Biochemist: What surface does this minibinder cover on its target, the enoyl-(acyl carrier protein) reductase from Halorubrum?

The target: MIERGGGAIVNTSSVAGVSANGSAHYAASKHGVIGLTRRATVDYADDGIRFNAVCPGVIDTPMVQQAGEDNTEEMDRITAGIPAGRLGDPREIADTVVWLCSENASYVMGQPIIVDGGLLAQ

The starting binder: GSDDRFEKLASRIIKLAKRLGFSEEVVEEFEAVLYAVRYAKEAAPKHPDVSDDNLKHTFRILFKIFFKEFGEESEEFRELLKIFLEFVLEFLA

Backbone model:
């Protein structure tokens, strides 16, 4: 049960939820999150509750930083493949999620919101 | 400080997720979400209409969806999740 009337819910998907990236099981699960998001949007629209999914690309976290330190050439190739030329900052994911919960996103409903530095636009 | 507590909690959650057999993709996703949750307080002033309760509810749902999709809840994982959610609630308050 959603606790707050007029609320907004953000589910977590991935670029793998809207592309062939990732392993088969992971991609299937993340595509499923988009389906659930769409179903919930239709089911709860009259209650004033919005549902969206955030779909992050590669995000600069300690685990990813360590992998980059372990293989600098691979990390350079990964970042070169991102049009923005860098990994995403977790703050950029947080900003998107909070924005999706706000009245400034009042007409954004049922959407996979891709936050990937342009990775999937290619 | 609170940054040190966050990093200790995040590290414990990530280590437990790996021990429970979550794939690298899932563990990377968990870490990205944990850090996004950490920074939600910094983002919240940009959107004053978003209540602390709304953010707390959203993050509770994010965690439930993660677990439901990628693994079984263990007693140890439940305890770490409770500790982390308590930290988020305190930090966002």
């Amino acid at each position: 049960m959603i606790e707050r009337g007029g609320g907004a819910i953000v589910n977590t998907s991935s670029v793998a939820g809207v592309s062939a990236n990732g392993s088969a099981h992971y991609a299937a699960s993340k595509h499923g999150v988009i389906g659930l998001t769409r179903r919930a949007t239709v089911d709860y629209a009259d209650d004033g509750i919005r549902f969206n999914a955030v779909c992050p690309g590669v995000i600069d976290t300690p685990m990813v930083q360590q992998a980059g330190e372990d293989n600098t050439e691979e990390m350079d190739r990964i970042t070169a493949g991102i049009p923005a030329g860098r990994l995403g900052d977790p703050r950029e994911i947080a900003d998107t999620v909070v924005w999706l919960c706000s009245e400034n996103a009042s007409y954004v409903m049922g959407q996979p919101i891709i936050v990937d530095g342009g990775l999937l636009a290619q | 400080g609170s940054d040190d507590r966050f990093e200790k909690l995040a590290s414990r959650i990530i280590k437990l997720a790996k021990r429970l057999g979550f794939s690298e993709e899932v563990v990377e996703e968990f870490e990205a979400v944990l850090y996004a949750v950490r920074y939600a307080k910094e983002a919240a002033p940009k959107h004053p209409d978003v209540s602390d309760d709304n953010l707390k509810h959203t993050f509770r749902i994010l965690f439930k969806i993660f677990f439901k999709e990628f693994g079984e809840e263990s007693e140890e994982f439940r305890e770490l999740l409770k500790i982390f959610l308590e930290f988020v609630l305190e930090f966002l308050a």

Structural biologist: It covers a strand and neighbouring helices and loops, a largely hydrophobic surface dotted with charges. The structures and binding effects are computed rather than measured, and may not hold.

Biochemist: Each design mutates the best binder so far, the incumbent. With H57D and T58V, is binding tightened or loosened?

Structural biologist: H57 rests on target I9, while T58 touches target V10 and C101 and hydrogen-bonds to the A8 backbone. Seemingly neither, by prediction, so the incumbent stays. D57 has no lasting contact and V58 keeps only C101, but a new hydrogen bond from binder H47 to target N104 may compensate.

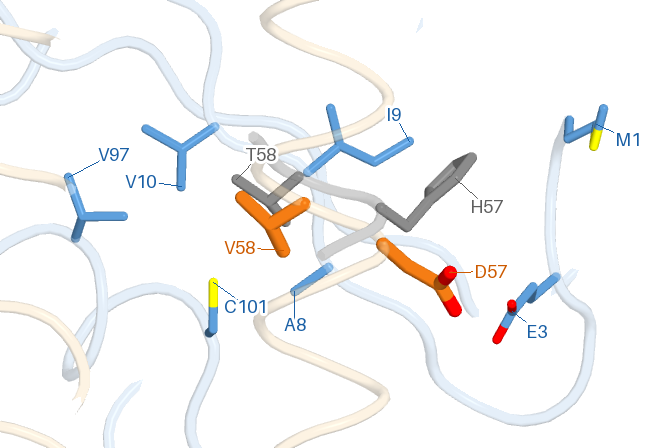
H57D and T58V near target A8, I9 and C101, with old side chains gray, new ones orange and target residues blue. Here and below, any dashes link polar atoms that lie close in one sampled model; the description keeps to bonds found in a majority of the models.

Biochemist: Are E69Q and L89E worth making?

Structural biologist: E69 grazes target S29 and K30, and L89 has no regular partner. Not for binding; no change is expected, and neither is kept. Q69 hydrogen-bonds to the target's S29 backbone, apparently to little net effect, and E89 stays unengaged.

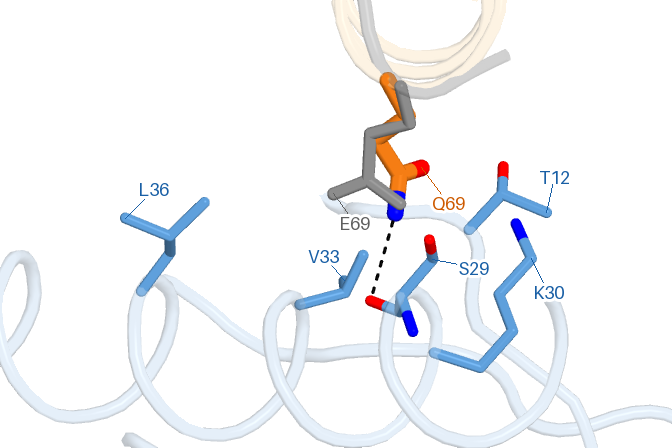
E69Q beside target S29 and K30.

Biochemist: What impact do F59W and E69Q have?

Structural biologist: F59 brushes target V97, as E69 does S29 and K30. Predicted binding strength decreases. W59 settles against V97, while Q69 makes only glancing contacts. E69Q was tolerated with L89E, so I suspect the tryptophan's bulk, though the contacts show no clear cause.

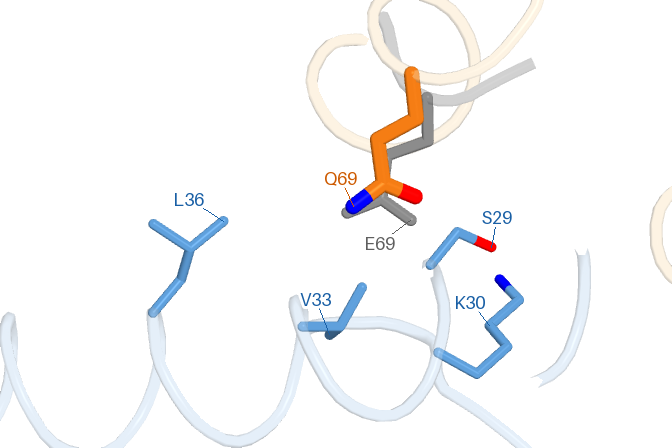
E69Q with target S29, V33 and L36.

Biochemist: Describe E31K, E69Q and F70H.

Structural biologist: E31 lies along target T61, P62 and M63, hydrogen-bonding to T61 and the M63 backbone; binder E69 and F70 touch little. Decline, and a large one, is predicted. No reliable binding arrangement emerges. Lysine cannot accept hydrogen bonds as glutamate does, which may matter at that loop.

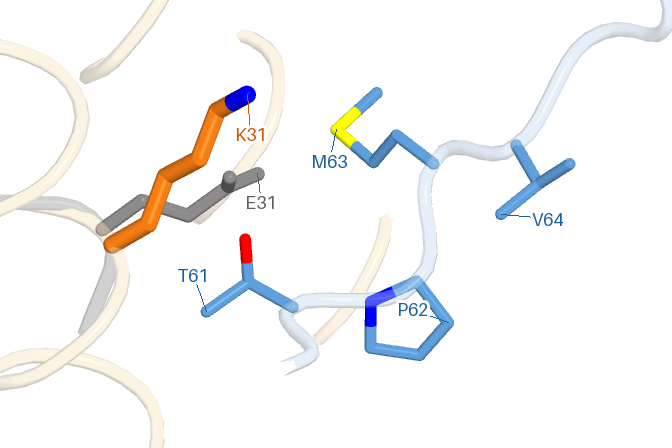
E31K beside target T61, P62 and M63.

Biochemist: Do E25F and H47W tighten or loosen binding?

Structural biologist: E25 hydrogen-bonds to target S23 and touches G22 and Y26; binder H47 meets target V98, W99 and S102. They loosen it, by the look of the prediction. Both new rings reach further across the target, but the S23 bonds vanish, as does binder E29's salt bridge to target K30. Extra packing seemingly fails to repay those polar losses.

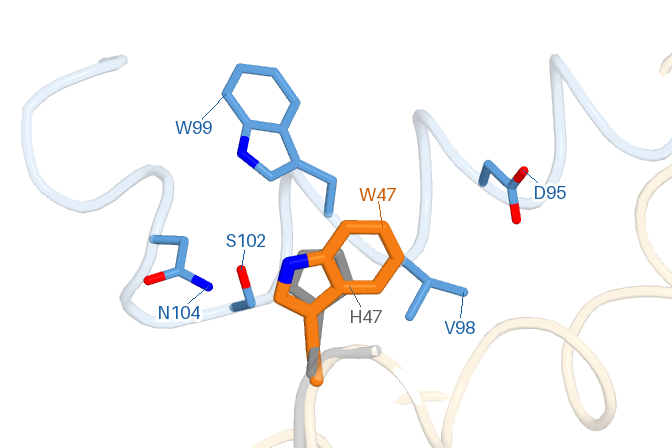
H47W among target V98, W99, S102 and N104.

Biochemist: Would E42Y, T58V and E69T be worth it?

Structural biologist: E42 forms a salt bridge with target R91, T58 bonds to the target's A8 backbone, and E69 is peripheral. Probably not; binding is predicted to fall steeply. The binder cannot be placed with confidence. Removing the salt bridge is a plausible cause, though it isn't isolated here.

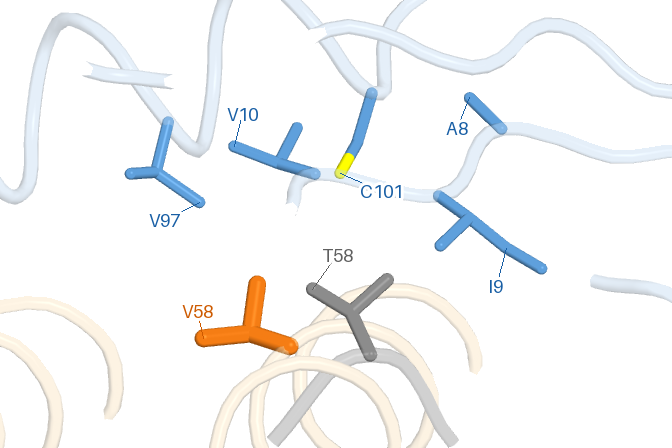
T58V near target A8, V10 and C101.

Biochemist: How do K18R and E31Q affect binding strength?

Structural biologist: K18 leans on target M63, and E31 bonds to target T61 and the M63 backbone. Computed strength is essentially unaffected, so the incumbent stands. R18 only skims M63, but Q31 preserves both hydrogen bonds, suggesting that they matter more than the negative charge.

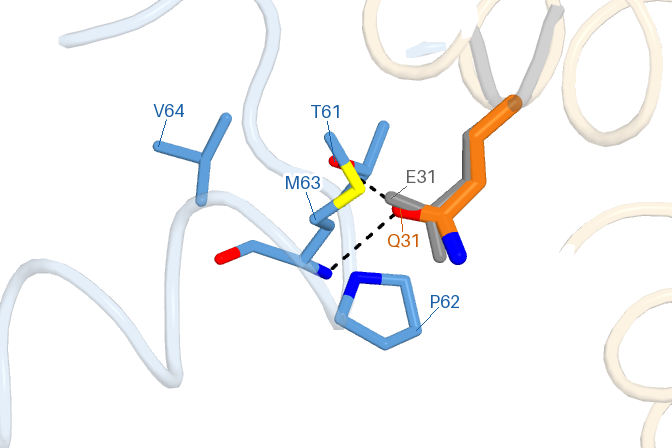
E31Q beside target T61, P62 and M63.

Biochemist: A verdict on T58I with F66P?

Structural biologist: T58 contacts target A8, V10 and C101, while F66 has no persistent target contact. Decline, as modelled. I58 reaches target V97 and C101 without the backbone bond, and binder I61 and L62 lose their hold on the strand. P66 remains unengaged, but proline may distort the third helix, which carries all these binder residues.

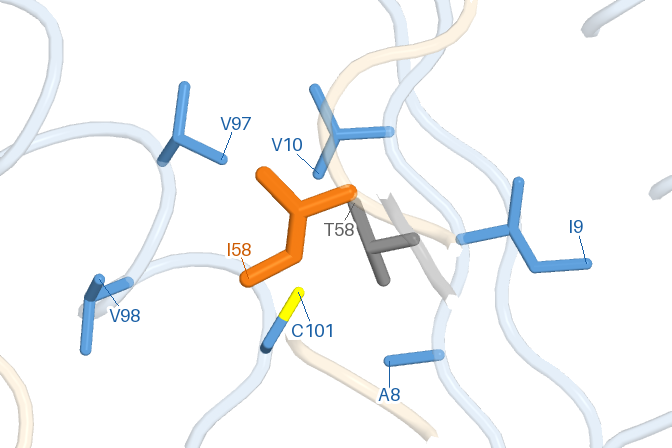
T58I near target A8, V97 and C101.

Biochemist: Tighter or looser with V26Q, H47R and E69R?

Structural biologist: V26 sits on target Y26, H47 on target V98, W99 and S102, and E69 just reaches target K30. Much looser, the prediction suggests, with no dependable complex to inspect. Glutamine may weaken a hydrophobic contact, and R69 could repel K30, but the effects can't be separated.

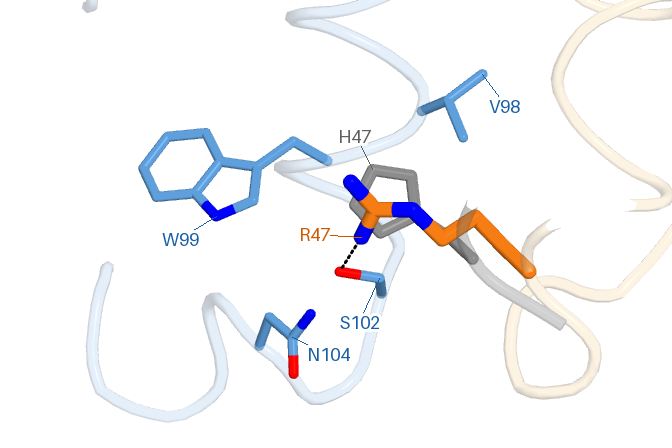
H47R among target V98, W99 and S102.

Biochemist: Is there value in A36F, Y39F and E69L?

Structural biologist: A36 nestles against target I93 and A94, Y39 lies on target P90 and R91, and E69 touches little. Probably not; a severe drop in binding is predicted. The binder's placement becomes uncertain. Phenylalanine may simply be too large for the space alanine occupies.

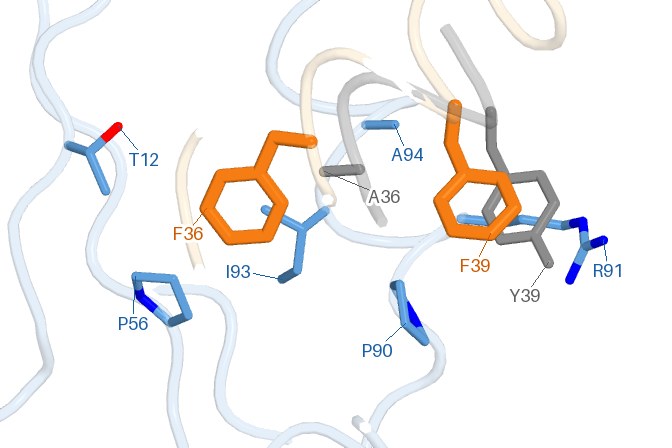
A36F and Y39F facing target P90, R91, I93 and A94.

Biochemist: Identify the impact of E31K with A44K.

Structural biologist: E31 holds the target's T61 to M63 stretch, and A44 grazes target V98. Modelled binding strength decreases. K44 still only grazes V98, whereas K31 touches T61 with neither hydrogen bond, and binder K18, V27 and E28 all leave target M63. That again suggests position 31 needs an acceptor.

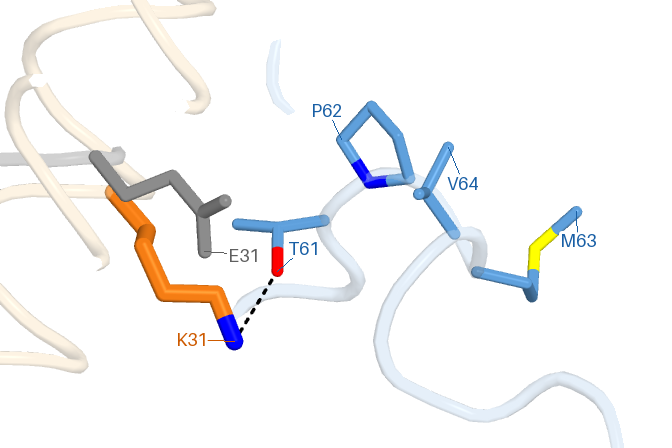
E31K with target T61, P62 and M63.

Biochemist: Sum up E42Q and D53Y.

Structural biologist: E42 pairs with target R91, and D53 has no stable partner on the target. Decline is the prediction. Y53 finds target E3, but Q42 loses its hold altogether. The charge at 42 probably matters, although the tyrosine could share the blame.

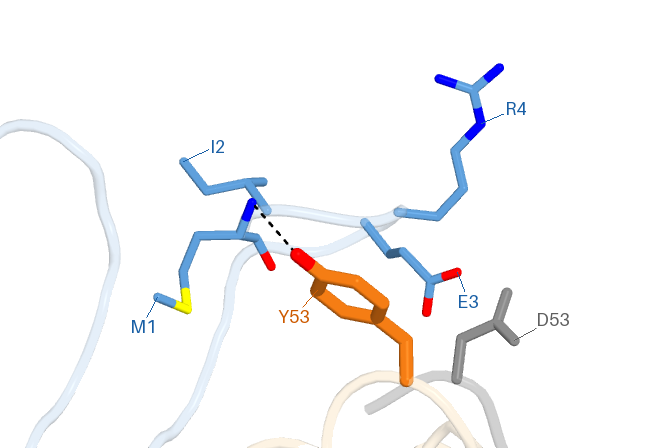
D53Y near target E3 and R4.

Biochemist: With D53Y, L55F and I65L, does binding tighten or loosen?

Structural biologist: D53 is unengaged, L55 skims target V98, and I65 rests on target N11. It is expected to loosen. No trustworthy arrangement emerges, so contacts can't explain why. D53Y recurs from the previous design, but again has company.

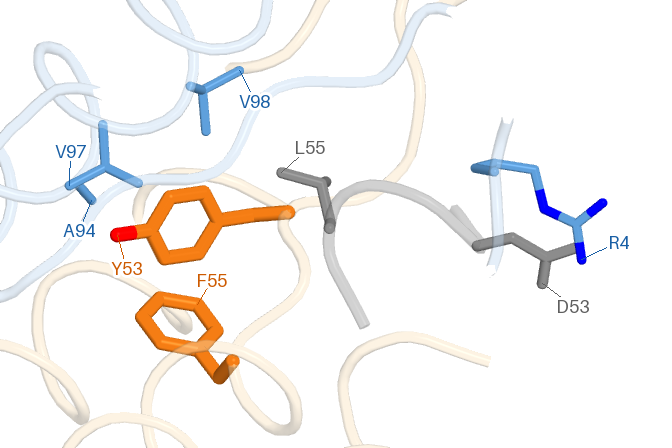
D53Y and L55F laid onto the incumbent's pose, near target R4, V97 and V98.

Biochemist: What about K18Y, D49S and L62R? Worth it?

Structural biologist: K18 touches target M63, D49 meets target S102 and bonds to the E103 backbone, and L62 covers target N11 and T12. Probably not; predicted binding falls sharply, and the binder has no convincing placement. Burying arginine's charge against the strand could be costly, though either other mutation may contribute.

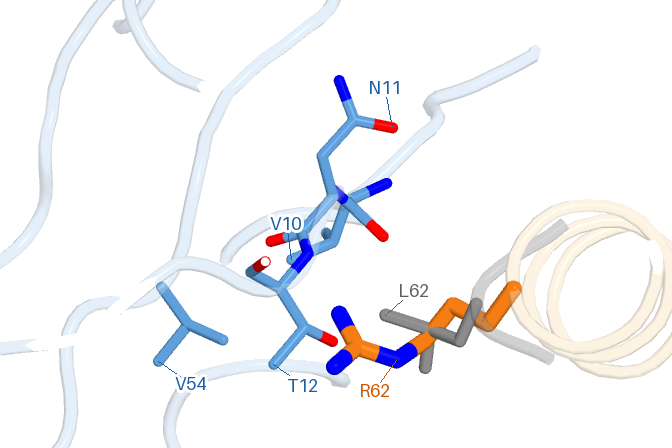
L62R laid onto the incumbent's pose, by target V10, N11 and T12.

Biochemist: What do A36T, H57D and L62M do to binding strength?

Structural biologist: A36 contacts target I93 and A94, H57 target I9, and L62 target N11 and T12. Predicted strength increases, making this the incumbent. T36 keeps alanine's partners, D57 hardly reaches I9, and M62 shifts to target V10 and V97. Binder T58 gains contact with I9 and a bond to the V10 backbone. Flexible methionine may seat the helix better, but no mutation earns the credit alone.

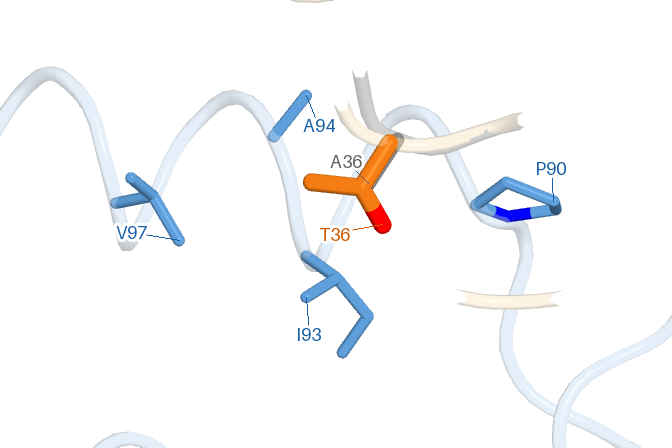
A36T facing target I93 and A94.

Biochemist: On that incumbent, what is the word for N54Y and T58V?

Structural biologist: N54 bonds to the target's A8 backbone; T58 bonds to its V10 backbone and touches I9 and C101. Improvement, as computed, and both carry forward. Y54 lies against target G7 and C101, bonding to the A8 and C101 backbones, while V58 keeps only C101. Binder D57 gains a salt bridge to target R4, and binder E29 a hydrogen bond to target T12. The tyrosine's combination of packing and bonding may explain the gain, but it isn't tested alone.

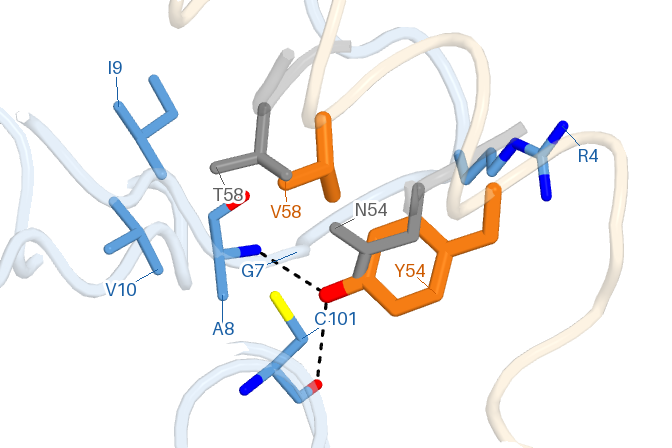
N54Y and T58V near target G7, A8 and C101.

Biochemist: Is binding tightened or loosened by Y35R, D49E and I61N?

Structural biologist: Y35 lies on target P62 and P90, D49 holds target S102 and E103, and I61 covers target M1 and I9. Greatly loosened, going by the prediction. R35 still reaches both prolines, but E49 loses its backbone bond while staying near E103's like charge, and N61 merely brushes target N11. The salt bridge to target R4 goes too. Losing hydrophobic cover on the strand plausibly contributes.

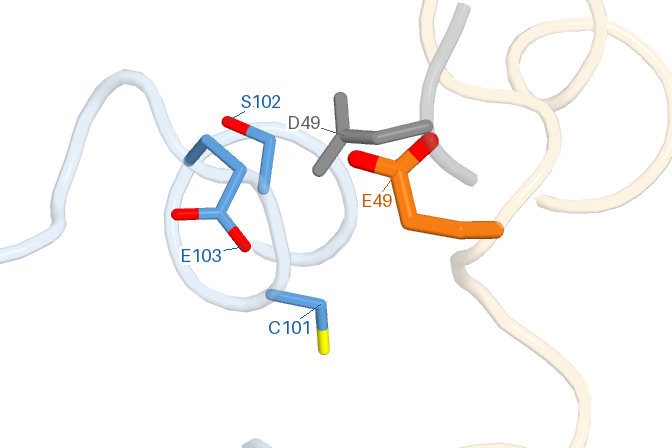
D49E beside target S102 and E103.

Biochemist: Would F30V with D49E pay off?

Structural biologist: F30 makes no sustained target contact, while D49 touches target S102 and bonds to the E103 backbone. Probably not; binding is predicted to fall. E49 retains those contacts and V30 gains none, yet binder K18, V33 and I65 lose theirs. Perhaps the smaller valine disturbs the binder's own packing.

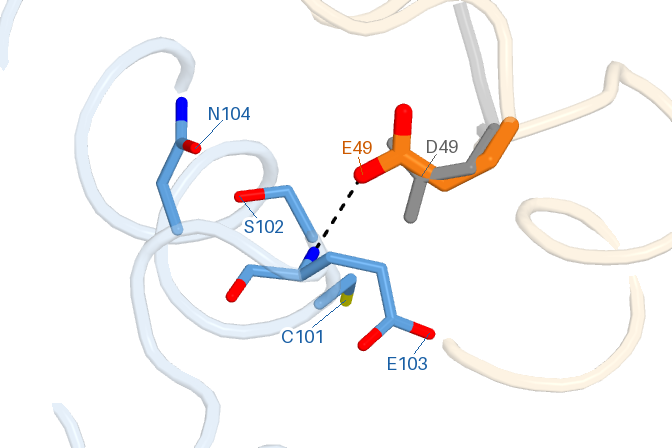
D49E with target S102, E103 and N104.

Biochemist: Which design comes out best overall?

Structural biologist: The one carrying A36T, N54Y, H57D, T58V and L62M, predicted to bind far better than the start, with a confidently modelled interface.

Its sequence: GSDDRFEKLASRIIKLAKRLGFSEEVVEEFEAVLYTVRYAKEAAPKHPDVSDDYLKDVFRIMFKIFFKEFGEESEEFRELLKIFLEFVLEFLA

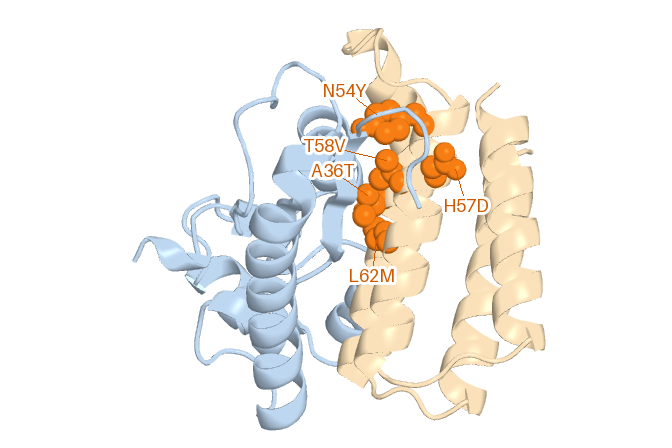
The whole final complex, with the target pale blue, the binder pale orange and side chains that differ from the start as orange spheres.

Biochemist: So what does this target want from a binder?

Structural biologist: Along the binder's second helix, the predictions favor polar anchors: a hydrogen-bond acceptor at 31, glutamate or glutamine, for target T61 and M63, and glutamates at 25, 29 and 42 for target S23, K30 and R91 respectively. Between them, tyrosines at 35 and 39 cover target prolines, and a small residue, alanine or threonine, fits at 36. In the following loop, the best design retains H47 and D49.

On the third helix, they favor tyrosine at 54 reaching the target backbone, aspartate at 57 opposite target R4, and hydrophobic side chains at 58, 61, 62 and 65 against the target's strand and C101.

They disfavor designs with lysine at 31, bulky rings at 25, 36 or 59, no charge at 42, or polar replacements at 61 and 62. Proline within a helix and a smaller residue at 30 also look risky, even without direct target contact. Because the mutations come in groups, each of these preferences remains an inference.